The target was V-type ATP synthase subunit F, from bacteria: MHHKIAIIGPKDAVLGFKALGLEAHSALDKDQAIETLQKLAKKTIGEEGFEKPAYAIIFIVEDLAMQIPADDYKKVSAAVMPAIVPIPGPKGTTGFGLKRISKIVEQAVGSDILGDK

The starting antibody Fv, numbered sequentially along each chain, was: VH: EVQLQESGPSLVKPSQTLSLTCSVTGDSVTDGSWSWIRKFPGNKLEYMGYINLDGSTNYHPSLKSRISITRDTSKNQYYLQLNSVTTEDTATYYCARKYKGYWGQGTSVTVSS VL: DIVLTQSPATLSVTPGDSVSLSCRASQSISNHLHWYQQKSHESPRLLIKYASTLESGIPSRFSGSGSGTDFTLSINSVETEDFGMYFCQQNSQYPDTFGGGTKLEIK

In silico complex, binder last:
């Protein structure tokens, strides 16, 4: 399976997730977050006529997700894949955030996606 | 550098359709979100709507029944269409790069018999 | 719709004075408040984004503060090129809205 997992959020919150195989995307405000989300959600992989979404899951720090206008969020999250999943942001260190994200991903999708690097 | 330039008629008759073009240079129209904003006589500004980088649109509720924002990726342009205009639509119309603070010079449109 | 109320409507100052312009929102908009300058026959220029972040290329005499409902644009030592209209804009809740503006003019 060629699908990727991405995470969107402040640089401090997302950079460490590269070690878990997630594609980290920095966004400091809702405007950067929604533009990034739209770009990733429309990316595809595969052969012409048989394209599939490039991402299975896009995680987004919930503080940013909640600031996105509801109409824009609804449109980008309308498809089943990629799944757009808000997550709690880390409070303090990125190490705490990494543990939360790793647990959520393991519970939702299994180890096959987490190990794919 | 991103540059935006509005073009279109300066005079439109009531009940007709106002059509404006924004020409974009320095960025691709598919790589951003693009707005139309107007300034009425008396300096009141109204955010009319925008087209997202994925092609979806959001419109001001008061305009929703008569506004259309579209784009042409091959010409790197996006467009405003406002149907059934009245004298209340007289304004300076700006195109703008949403989220980035880049605005065009504006084009003055008068709706008059 | 979120109403932005700017005050004063007109502010007359001498170059070198320091001034503050007010923008008040009808409900909390967190820090989703932006400041624009517009001079006669020009397009608006973004000065401050997200209440306090200075846009690249804007002189450091401009600064912004506030969150929630009360926001301030400050200009330390006004220069002659600073005279014109100042608008606040919110993008917390669609539709985006603008304040009525403050005219900064020479005394």
């Amino acid at each position: 399976m060629h699908h990727k997992i991405a995470i969107i959020g402040p640089k401090d919150a997302v950079l460490g997730f590269k070690a878990l195989g997630l594609e980290a995307h920095s966004a400091l405000d809702k405007d950067q977050a929604i533009e990034t989300l739209q770009k990733l959600a429309k990316k595809t992989i595969g052969e012409e006529g048989f394209e599939k979404p490039a991402y299975a899951i896009i995680f987004i720090v919930e503080d940013l997700a909640m600031q996105i206008p509801a109409d824009d969020y609804k449109k980008v999250s309308a498809a089943v894949m990629p799944a757009i999943v808000p997550i709690p942001g880390p409070k303090g260190t990125t190490g705490f955030g990494l543990k939360r994200i790793s647990k959520i991903v393991e519970q939702a999708v299994g180890s096959d996606i987490l190990g794919d690097k | 550098e991103v540059q935006l330039q509005e073009s279109g008629p300066s005079l439109v008759k009531p009940s007709q359709t106002l059509s404006l073009t924004c020409s974009v240079t320095g960025d691709s129209v598919t790589d951003g979100s693009w707005s139309w904003i107007r300034k009425f006589p008396g300096n009141k500004l109204e955010y009319m709507g925008y087209i997202n980088l994925d092609g979806s649109t959001n419109y001001h509720p008061s305009l929703k029944s008569r506004i259309s924002i579209t784009r042409d990726t091959s010409k790197n342009q996006y467009y405003l269409q406002l149907n059934s205009v009245t004298t209340e639509d007289t304004a300076t119309y700006y195109c703008a790069r949403k989220y980035k603070g880049y605005w065009g010079q504006g084009t003055s449109v008068t709706v008059s018999s | 719709d979120i109403v932005l109320t700017q005050s004063p409507a007109t502010l007359s100052v001498t170059p070198g004075d320091s001034v503050s312009l007010s923008c008040r929102a009808s409900q909390s908009i967190s820090n989703h408040l932006h400041w624009y300058q517009q001079k006669s026959h020009e397009s608006p220029r973004l000065l401050i984004k997200y209440a306090s972040t200075l846009e690249s290329g804007i002189p450091s005499r401009f600064s912004g503060s506030g969150s929630g409902t009360d926001f301030t644009l400050s200009i330390n030592s006004v220069e002659t090129e600073d005279f014109g209209m100042y608008f606040c804009q919110q993008n917390s809740q669609y539709p985006d809205t603008f304040g009525g503006g403050t005219k900064l003019e020479i005394k």

Every structure and binding effect described here is a computational prediction, not a measurement.

## Variant 1: light 91 and 92

Given serine in place of light Asn91 and tyrosine in place of light Ser92, the model expected greatly diminished binding. In CDR-L3, Asn91 had hydrogen-bonded to target Lys30 and Asp31, while Ser92 only grazed Lys30 and Gln67. The variant could not be placed reliably on the target. Serine may have been too short to reach Asp31, or tyrosine too bulky.

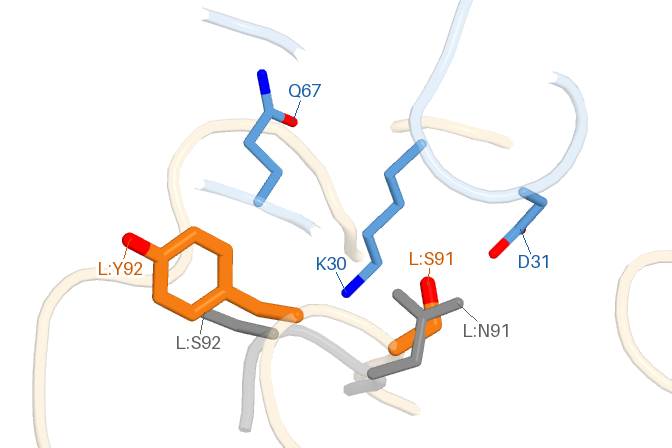
Serine at light 91 and tyrosine at light 92, overlaid on the parent pose near target Lys30, Asp31 and Gln67, with old side chains gray, new ones orange and target residues blue. Here and below, any dashes link polar atoms that lie close in one sampled model; the text follows the consensus of the predictions, so the two can differ.

## Variant 2: heavy 33

The variant with phenylalanine in place of heavy Ser33 was predicted to be much the weaker binder. This CDR-H1 serine had just brushed target Glu35 and Gln38. No convincing complex emerged, perhaps because a rigid ring would not fit against that helix.

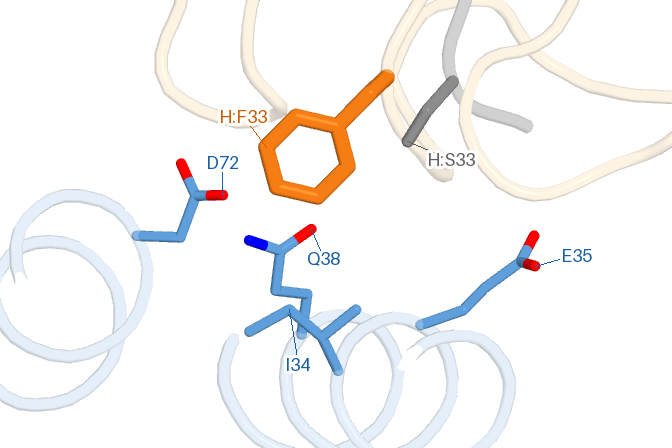
Phenylalanine at heavy 33, with target Ile34, Glu35, Gln38 and Asp72.

## Variant 3: heavy 99 and light 91

The model estimated that leucine in place of heavy Tyr99, with phenylalanine in place of light Asn91, sharply reduced binding. Tyr99, in CDR-H3, had rested against target Asp31, Ile34 and Glu35. Phenylalanine could not supply Asn91's side-chain hydrogen bond to Asp31, but with no dependable pose, neither edit could be singled out.

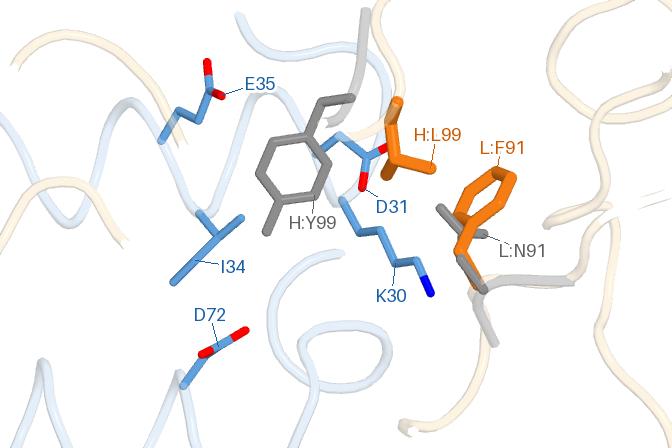
Leucine at heavy 99 and phenylalanine at light 91, overlaid on the parent pose near target Lys30, Asp31, Ile34 and Glu35.

## Variant 4: heavy 52 and 57

The sequence containing histidine in place of heavy Asn52 and isoleucine in place of heavy Thr57 was predicted to bind far more loosely. In CDR-H2, Asn52 had hydrogen-bonded to target Gln38 and Asp72, and Thr57 had made a backbone hydrogen bond with Lys75. The binding mode became uncertain. Since a backbone bond can survive substitution, crowding by histidine seemed the likelier cause.

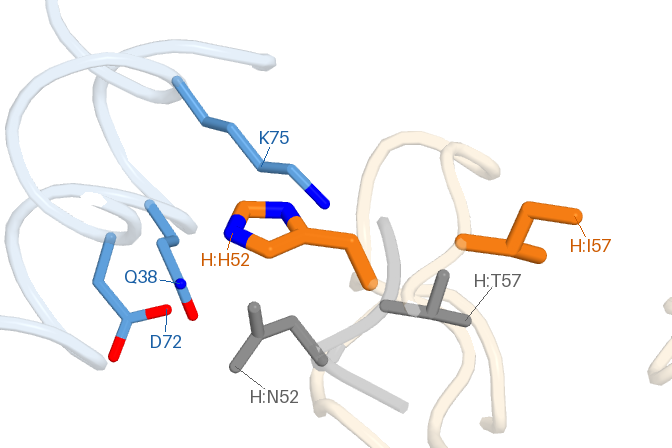
Histidine at heavy 52 and isoleucine at heavy 57, with target Gln38, Asp72 and Lys75.

## Variant 5: heavy 50

With glutamate in place of heavy Tyr50, the modelled Fv associated far less readily than the parent sequence. The CDR-H2 tyrosine had leaned on target Asp72 and hydrogen-bonded to it. The variant found no credible pose, plausibly because two carboxylates would now have faced each other.

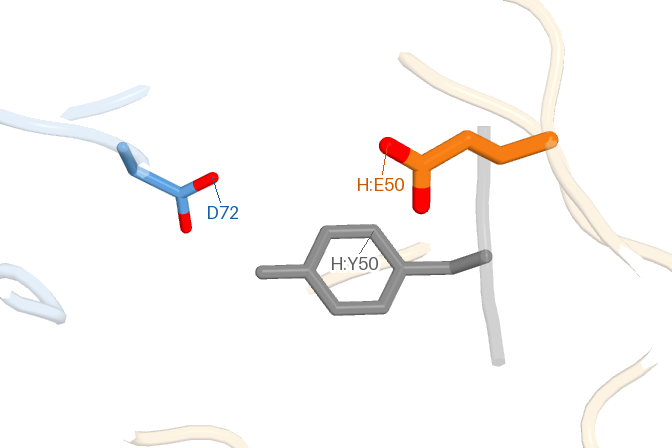
Glutamate at heavy 50, with target Asp72.

## Variant 6: heavy 53 and 57

Given arginine in place of heavy Leu53 and tyrosine in place of heavy Thr57, expected binding fell steeply. Leu53, in CDR-H2, had lain across target Glu35, Gln38 and Lys39, whose methylene groups offer a nonpolar surface. The model could not settle on a complex. Arginine may have been repelled by Lys39, though the larger residue at 57, beside Lys75, was also suspect.

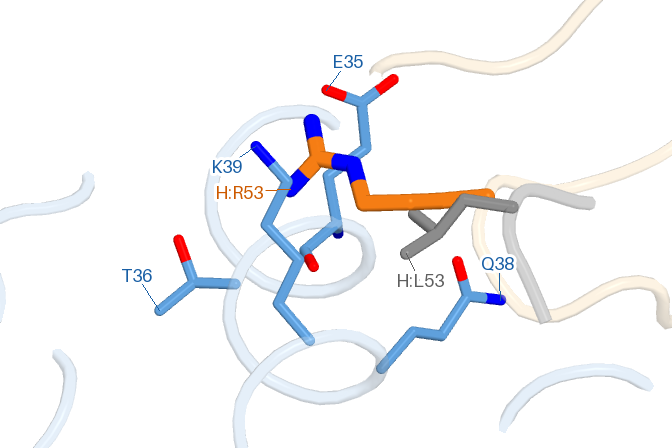
Arginine at heavy 53, overlaid on the parent pose near target Glu35, Gln38 and Lys39.

## Variant 7: heavy 31 and 58

The variant with phenylalanine in place of heavy Asp31 and serine in place of heavy Asn58 was a far weaker binder in the model. The CDR-H1 aspartate had sat at the fringe of target Lys39, and Asn58, in CDR-H2, had hydrogen-bonded to Asp72. No trustworthy pose remained. Losing an acid near the target's lysines could have mattered, as could shortening residue 58.

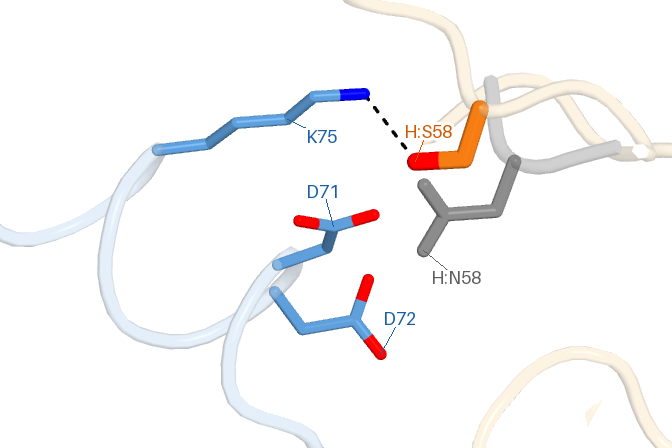
Serine at heavy 58, with target Asp71, Asp72 and Lys75.

## Variant 8: heavy 52 and 53

The model estimated that threonine in place of heavy Asn52, with serine in place of heavy Leu53, left binding about unchanged. Threonine still touched target Gln38 but lost the hydrogen bonds to it and Asp72. Serine traded leucine's contacts for one with Lys42, while heavy Tyr50 and Ser56 stopped packing against Asp72 and Lys75, respectively. The contacts did not explain why these losses cost so little, and the parent sequence was kept.

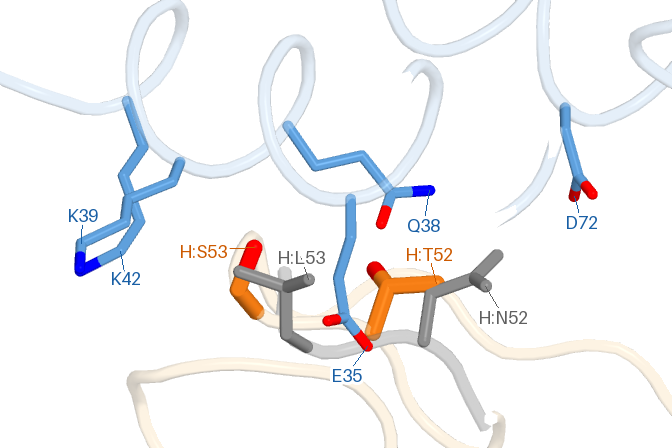
Threonine at heavy 52 and serine at heavy 53, with target Glu35, Gln38, Lys39, Lys42 and Asp72.

## Variant 9: heavy 33

The sequence containing aspartate in place of heavy Ser33 was predicted to hold the target far more loosely. Serine had been a neutral neighbor to target Glu35 and Gln38. The complex was now poorly defined, and repulsion from Glu35 was the natural inference.

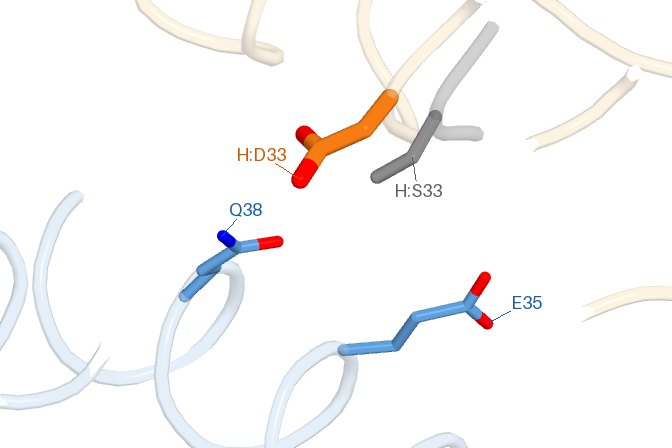
Aspartate at heavy 33, with target Glu35 and Gln38.

## Variant 10: heavy 58

With leucine in place of heavy Asn58, the modelled Fv associated about as readily as the parent sequence. The hydrogen bond to target Asp72 gave way to packing against Asp71. Heavy Lys100 also gained a salt bridge to Glu35, and light Asn91 a hydrogen bond to Lys30. Gains and losses apparently balanced, and the edit was not retained.

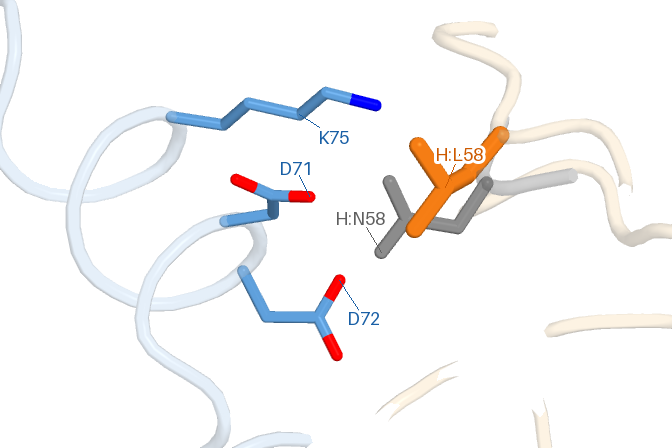
Leucine at heavy 58, with target Asp71, Asp72 and Lys75.

## Variant 11: heavy 54 and 99

Given alanine in place of heavy Asp54 and isoleucine in place of heavy Tyr99, the model expected greatly improved binding. Asp54, in CDR-H2, had lacked a lasting contact, and alanine only grazed target Gln38. Isoleucine kept tyrosine's contacts with Asp31 and Glu35 but exchanged Ile34 for Gln32.

Salt bridges formed from heavy Asp31 to target Lys42 and from heavy Lys98 to target Asp31. Meanwhile heavy Tyr50 let go of Asp72, and heavy Asn52 lost its hydrogen bond to Gln38. The Fv seemed to have reseated with better charge pairing, though neither edit could be credited alone. This became the parent sequence.

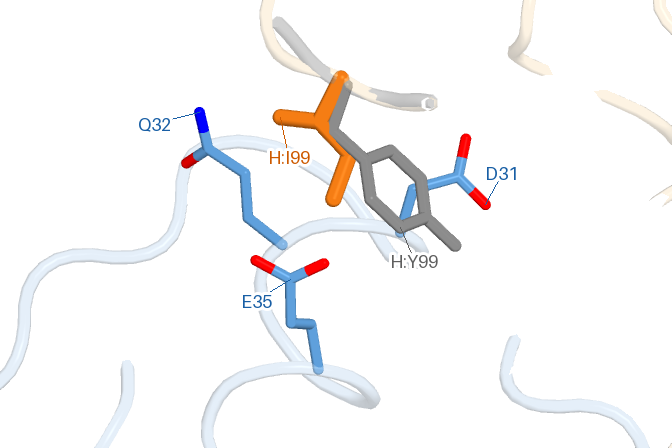
Isoleucine at heavy 99, with target Asp31, Gln32 and Glu35 and the earlier binder overlaid on the new pose.

## Variant 12: heavy 58

The variant with histidine in place of heavy Asn58 was predicted to be the stronger binder. In the reseated parent, asparagine merely skimmed target Pro69. Histidine packed against that proline and hydrogen-bonded to Asp72, probably benefiting from a ring that offers both a flat face and a donor. The edit was carried forward.

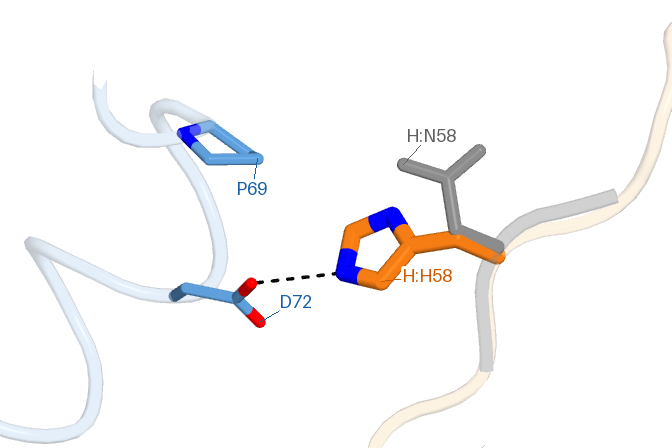
Histidine at heavy 58, with target Pro69 and Asp72.

## Variant 13: heavy 53 and light 92

The model estimated that histidine in place of heavy Leu53, with valine in place of light Ser92, greatly diminished binding. Leucine had still covered target Glu35, Gln38 and Lys39, whereas the serine hardly met Lys30. No reliable pose was found. A polar ring may have fitted that helix poorly, but valine's part remained unknown.

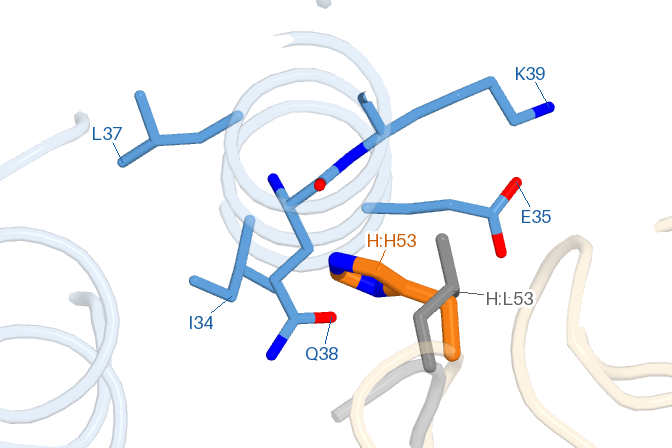
Histidine at heavy 53, overlaid on the parent pose near target Glu35, Gln38 and Lys39.

## Variant 14: heavy 53

The sequence containing aspartate in place of heavy Leu53 bound far more loosely in the model. Aspartate formed a salt bridge with target Lys39, but pressed its charge against Glu35 and no longer packed against Gln38. Heavy Thr30 and Ser33 lost backbone hydrogen bonds to Lys42 and Glu35, respectively, and heavy Asp31 lost its salt bridge to Lys42. The new ion pair apparently could not pay for the repulsion and the loosened CDR-H1.

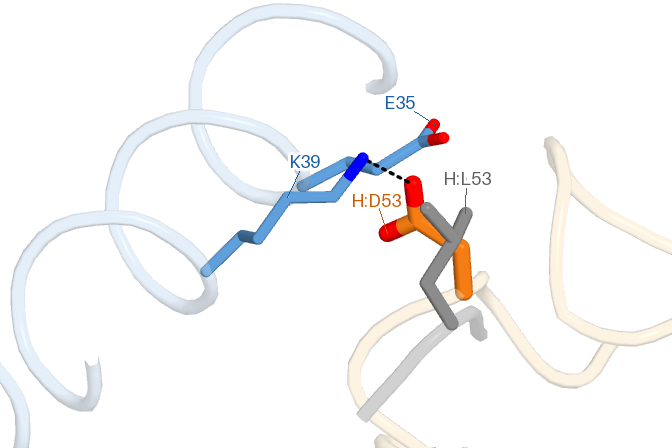
Aspartate at heavy 53, with target Glu35 and Lys39 and the earlier binder overlaid on the new pose.

## Variant 15: heavy 56 and light 50

With glycine in place of heavy Ser56 and arginine in place of light Tyr50, predicted association was weaker than for the parent sequence. Glycine gave up only glancing CDR-H2 contacts with target Asp72 and Lys75. The CDR-L2 tyrosine had packed against Leu28 and Asp29 and hydrogen-bonded to Asp29 and Gln32. Arginine kept just the Leu28 contact, and light His32 lost its bond to the Leu28 backbone. These larger losses pointed toward the light-chain edit, without isolating it.

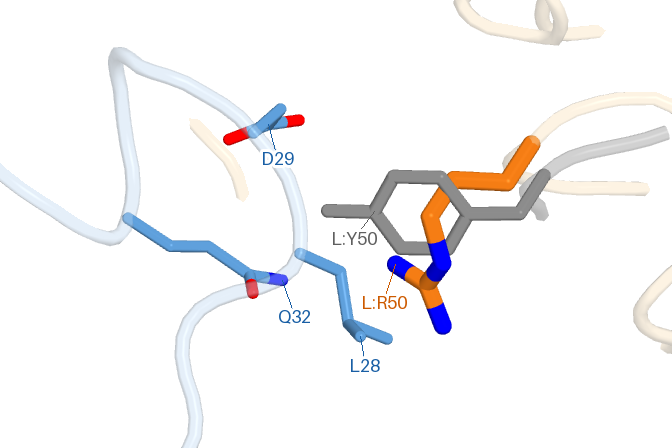
Arginine at light 50, with target Leu28, Asp29 and Gln32.

## Variant 16: light 92

Given lysine in place of light Ser92, the model expected essentially unaltered binding. Serine had grazed target Lys30, and lysine did little more, brushing Gln67 as well. A flexible side chain at the rim could presumably turn toward solvent. The parent sequence stood.

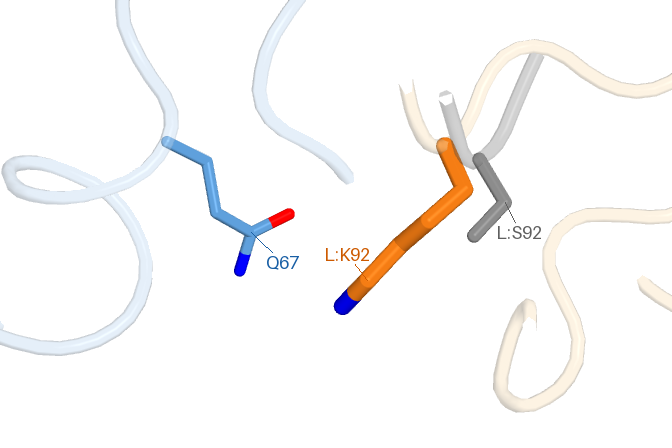
Lysine at light 92, with target Gln67.

## Variant 17: heavy 33 and 53

The variant with leucine in place of heavy Ser33 and isoleucine in place of heavy Leu53 was the stronger binder in the model. Leu33 replaced serine's backbone hydrogen bond to target Glu35 with packing against Asp31 and Glu35. Ile53 kept the contacts with Glu35, Gln38 and Lys39, reached Lys42, and added a backbone hydrogen bond with Gln38. Together they seemed to cover the helix more fully, with neither added charge nor a rigid ring. Both entered the parent sequence.

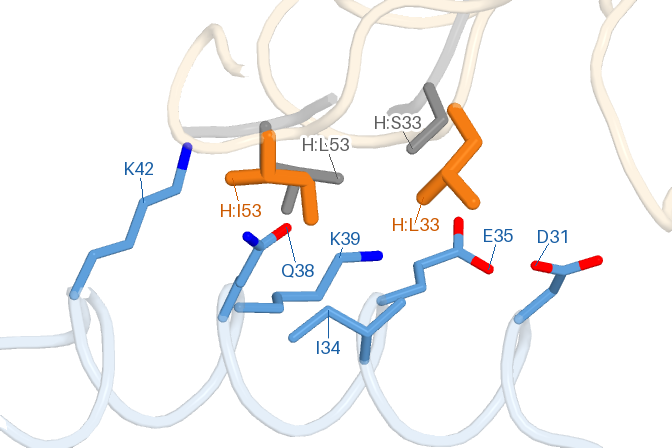
Leucine at heavy 33 and isoleucine at heavy 53, with target Asp31, Glu35, Gln38, Lys39 and Lys42.

## Variant 18: heavy 30 and 52

The model estimated that glutamate in place of heavy Thr30, with lysine in place of heavy Asn52, sharply weakened binding. Glutamate preserved the CDR-H1 backbone hydrogen bond to target Lys42. Lysine turned the hydrogen bond to Asp72 into a salt bridge but left Gln38. Heavy Ala54 moved from Lys75 to Gln38, heavy Ser56 bonded to Asp72, and heavy His58 came off Pro69. The long lysine may have displaced CDR-H2, though it was not tested alone.

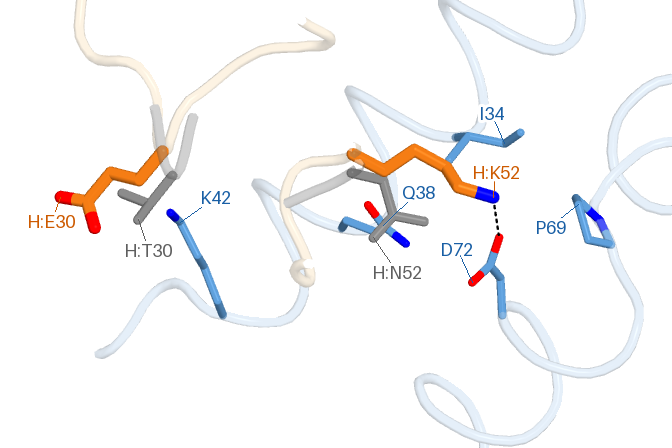
Glutamate at heavy 30 and lysine at heavy 52, with target Gln38, Lys42, Pro69 and Asp72.

## What the target wants

The best design was variant 17, predicted to bind far better than the start through a confidently modelled interface. It carried Leu33, Ile53, Ala54, His58 and Ile99, all in the heavy chain: VH: EVQLQESGPSLVKPSQTLSLTCSVTGDSVTDGLWSWIRKFPGNKLEYMGYINIAGSTHYHPSLKSRISITRDTSKNQYYLQLNSVTTEDTATYYCARKIKGYWGQGTSVTVSS VL: DIVLTQSPATLSVTPGDSVSLSCRASQSISNHLHWYQQKSHESPRLLIKYASTLESGIPSRFSGSGSGTDFTLSINSVETEDFGMYFCQQNSQYPDTFGGGTKLEIK

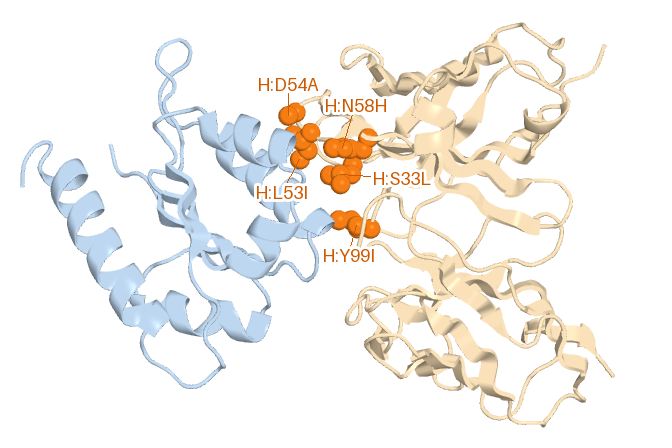
The final complex, with the target pale blue, the binder pale orange and side chains that differ from the start as orange spheres.

The predictions favored medium-sized aliphatic side chains at heavy 33, 53 and 99, lying along the target helix from Asp31 to Lys42, although each arrived with a second edit. Salt bridges flanked that packing, from heavy Asp31 to target Lys42, heavy Arg97 to Glu35, and heavy Lys98 to target Asp31.

Toward target Pro69, Asp72 and Lys75, they favored histidine at heavy 58, the only improvement isolated by a single edit. Beside it sat a compact polar residue at heavy 52 and alanine at heavy 54. On the light chain, they favored keeping His32, Tyr50 and Asn91, which hydrogen-bonded along the target's Leu28 to Gln32 stretch.

The clearest things to avoid were acids at heavy 33, 50 and 53, near the target's own carboxylates, and phenylalanine at heavy 33. Paired edits also cast doubt on larger residues at heavy 52 and on arginine or histidine at heavy 53. On this surface of interleaved charges, a new salt bridge did not improve predicted binding when neighboring contacts were lost with it.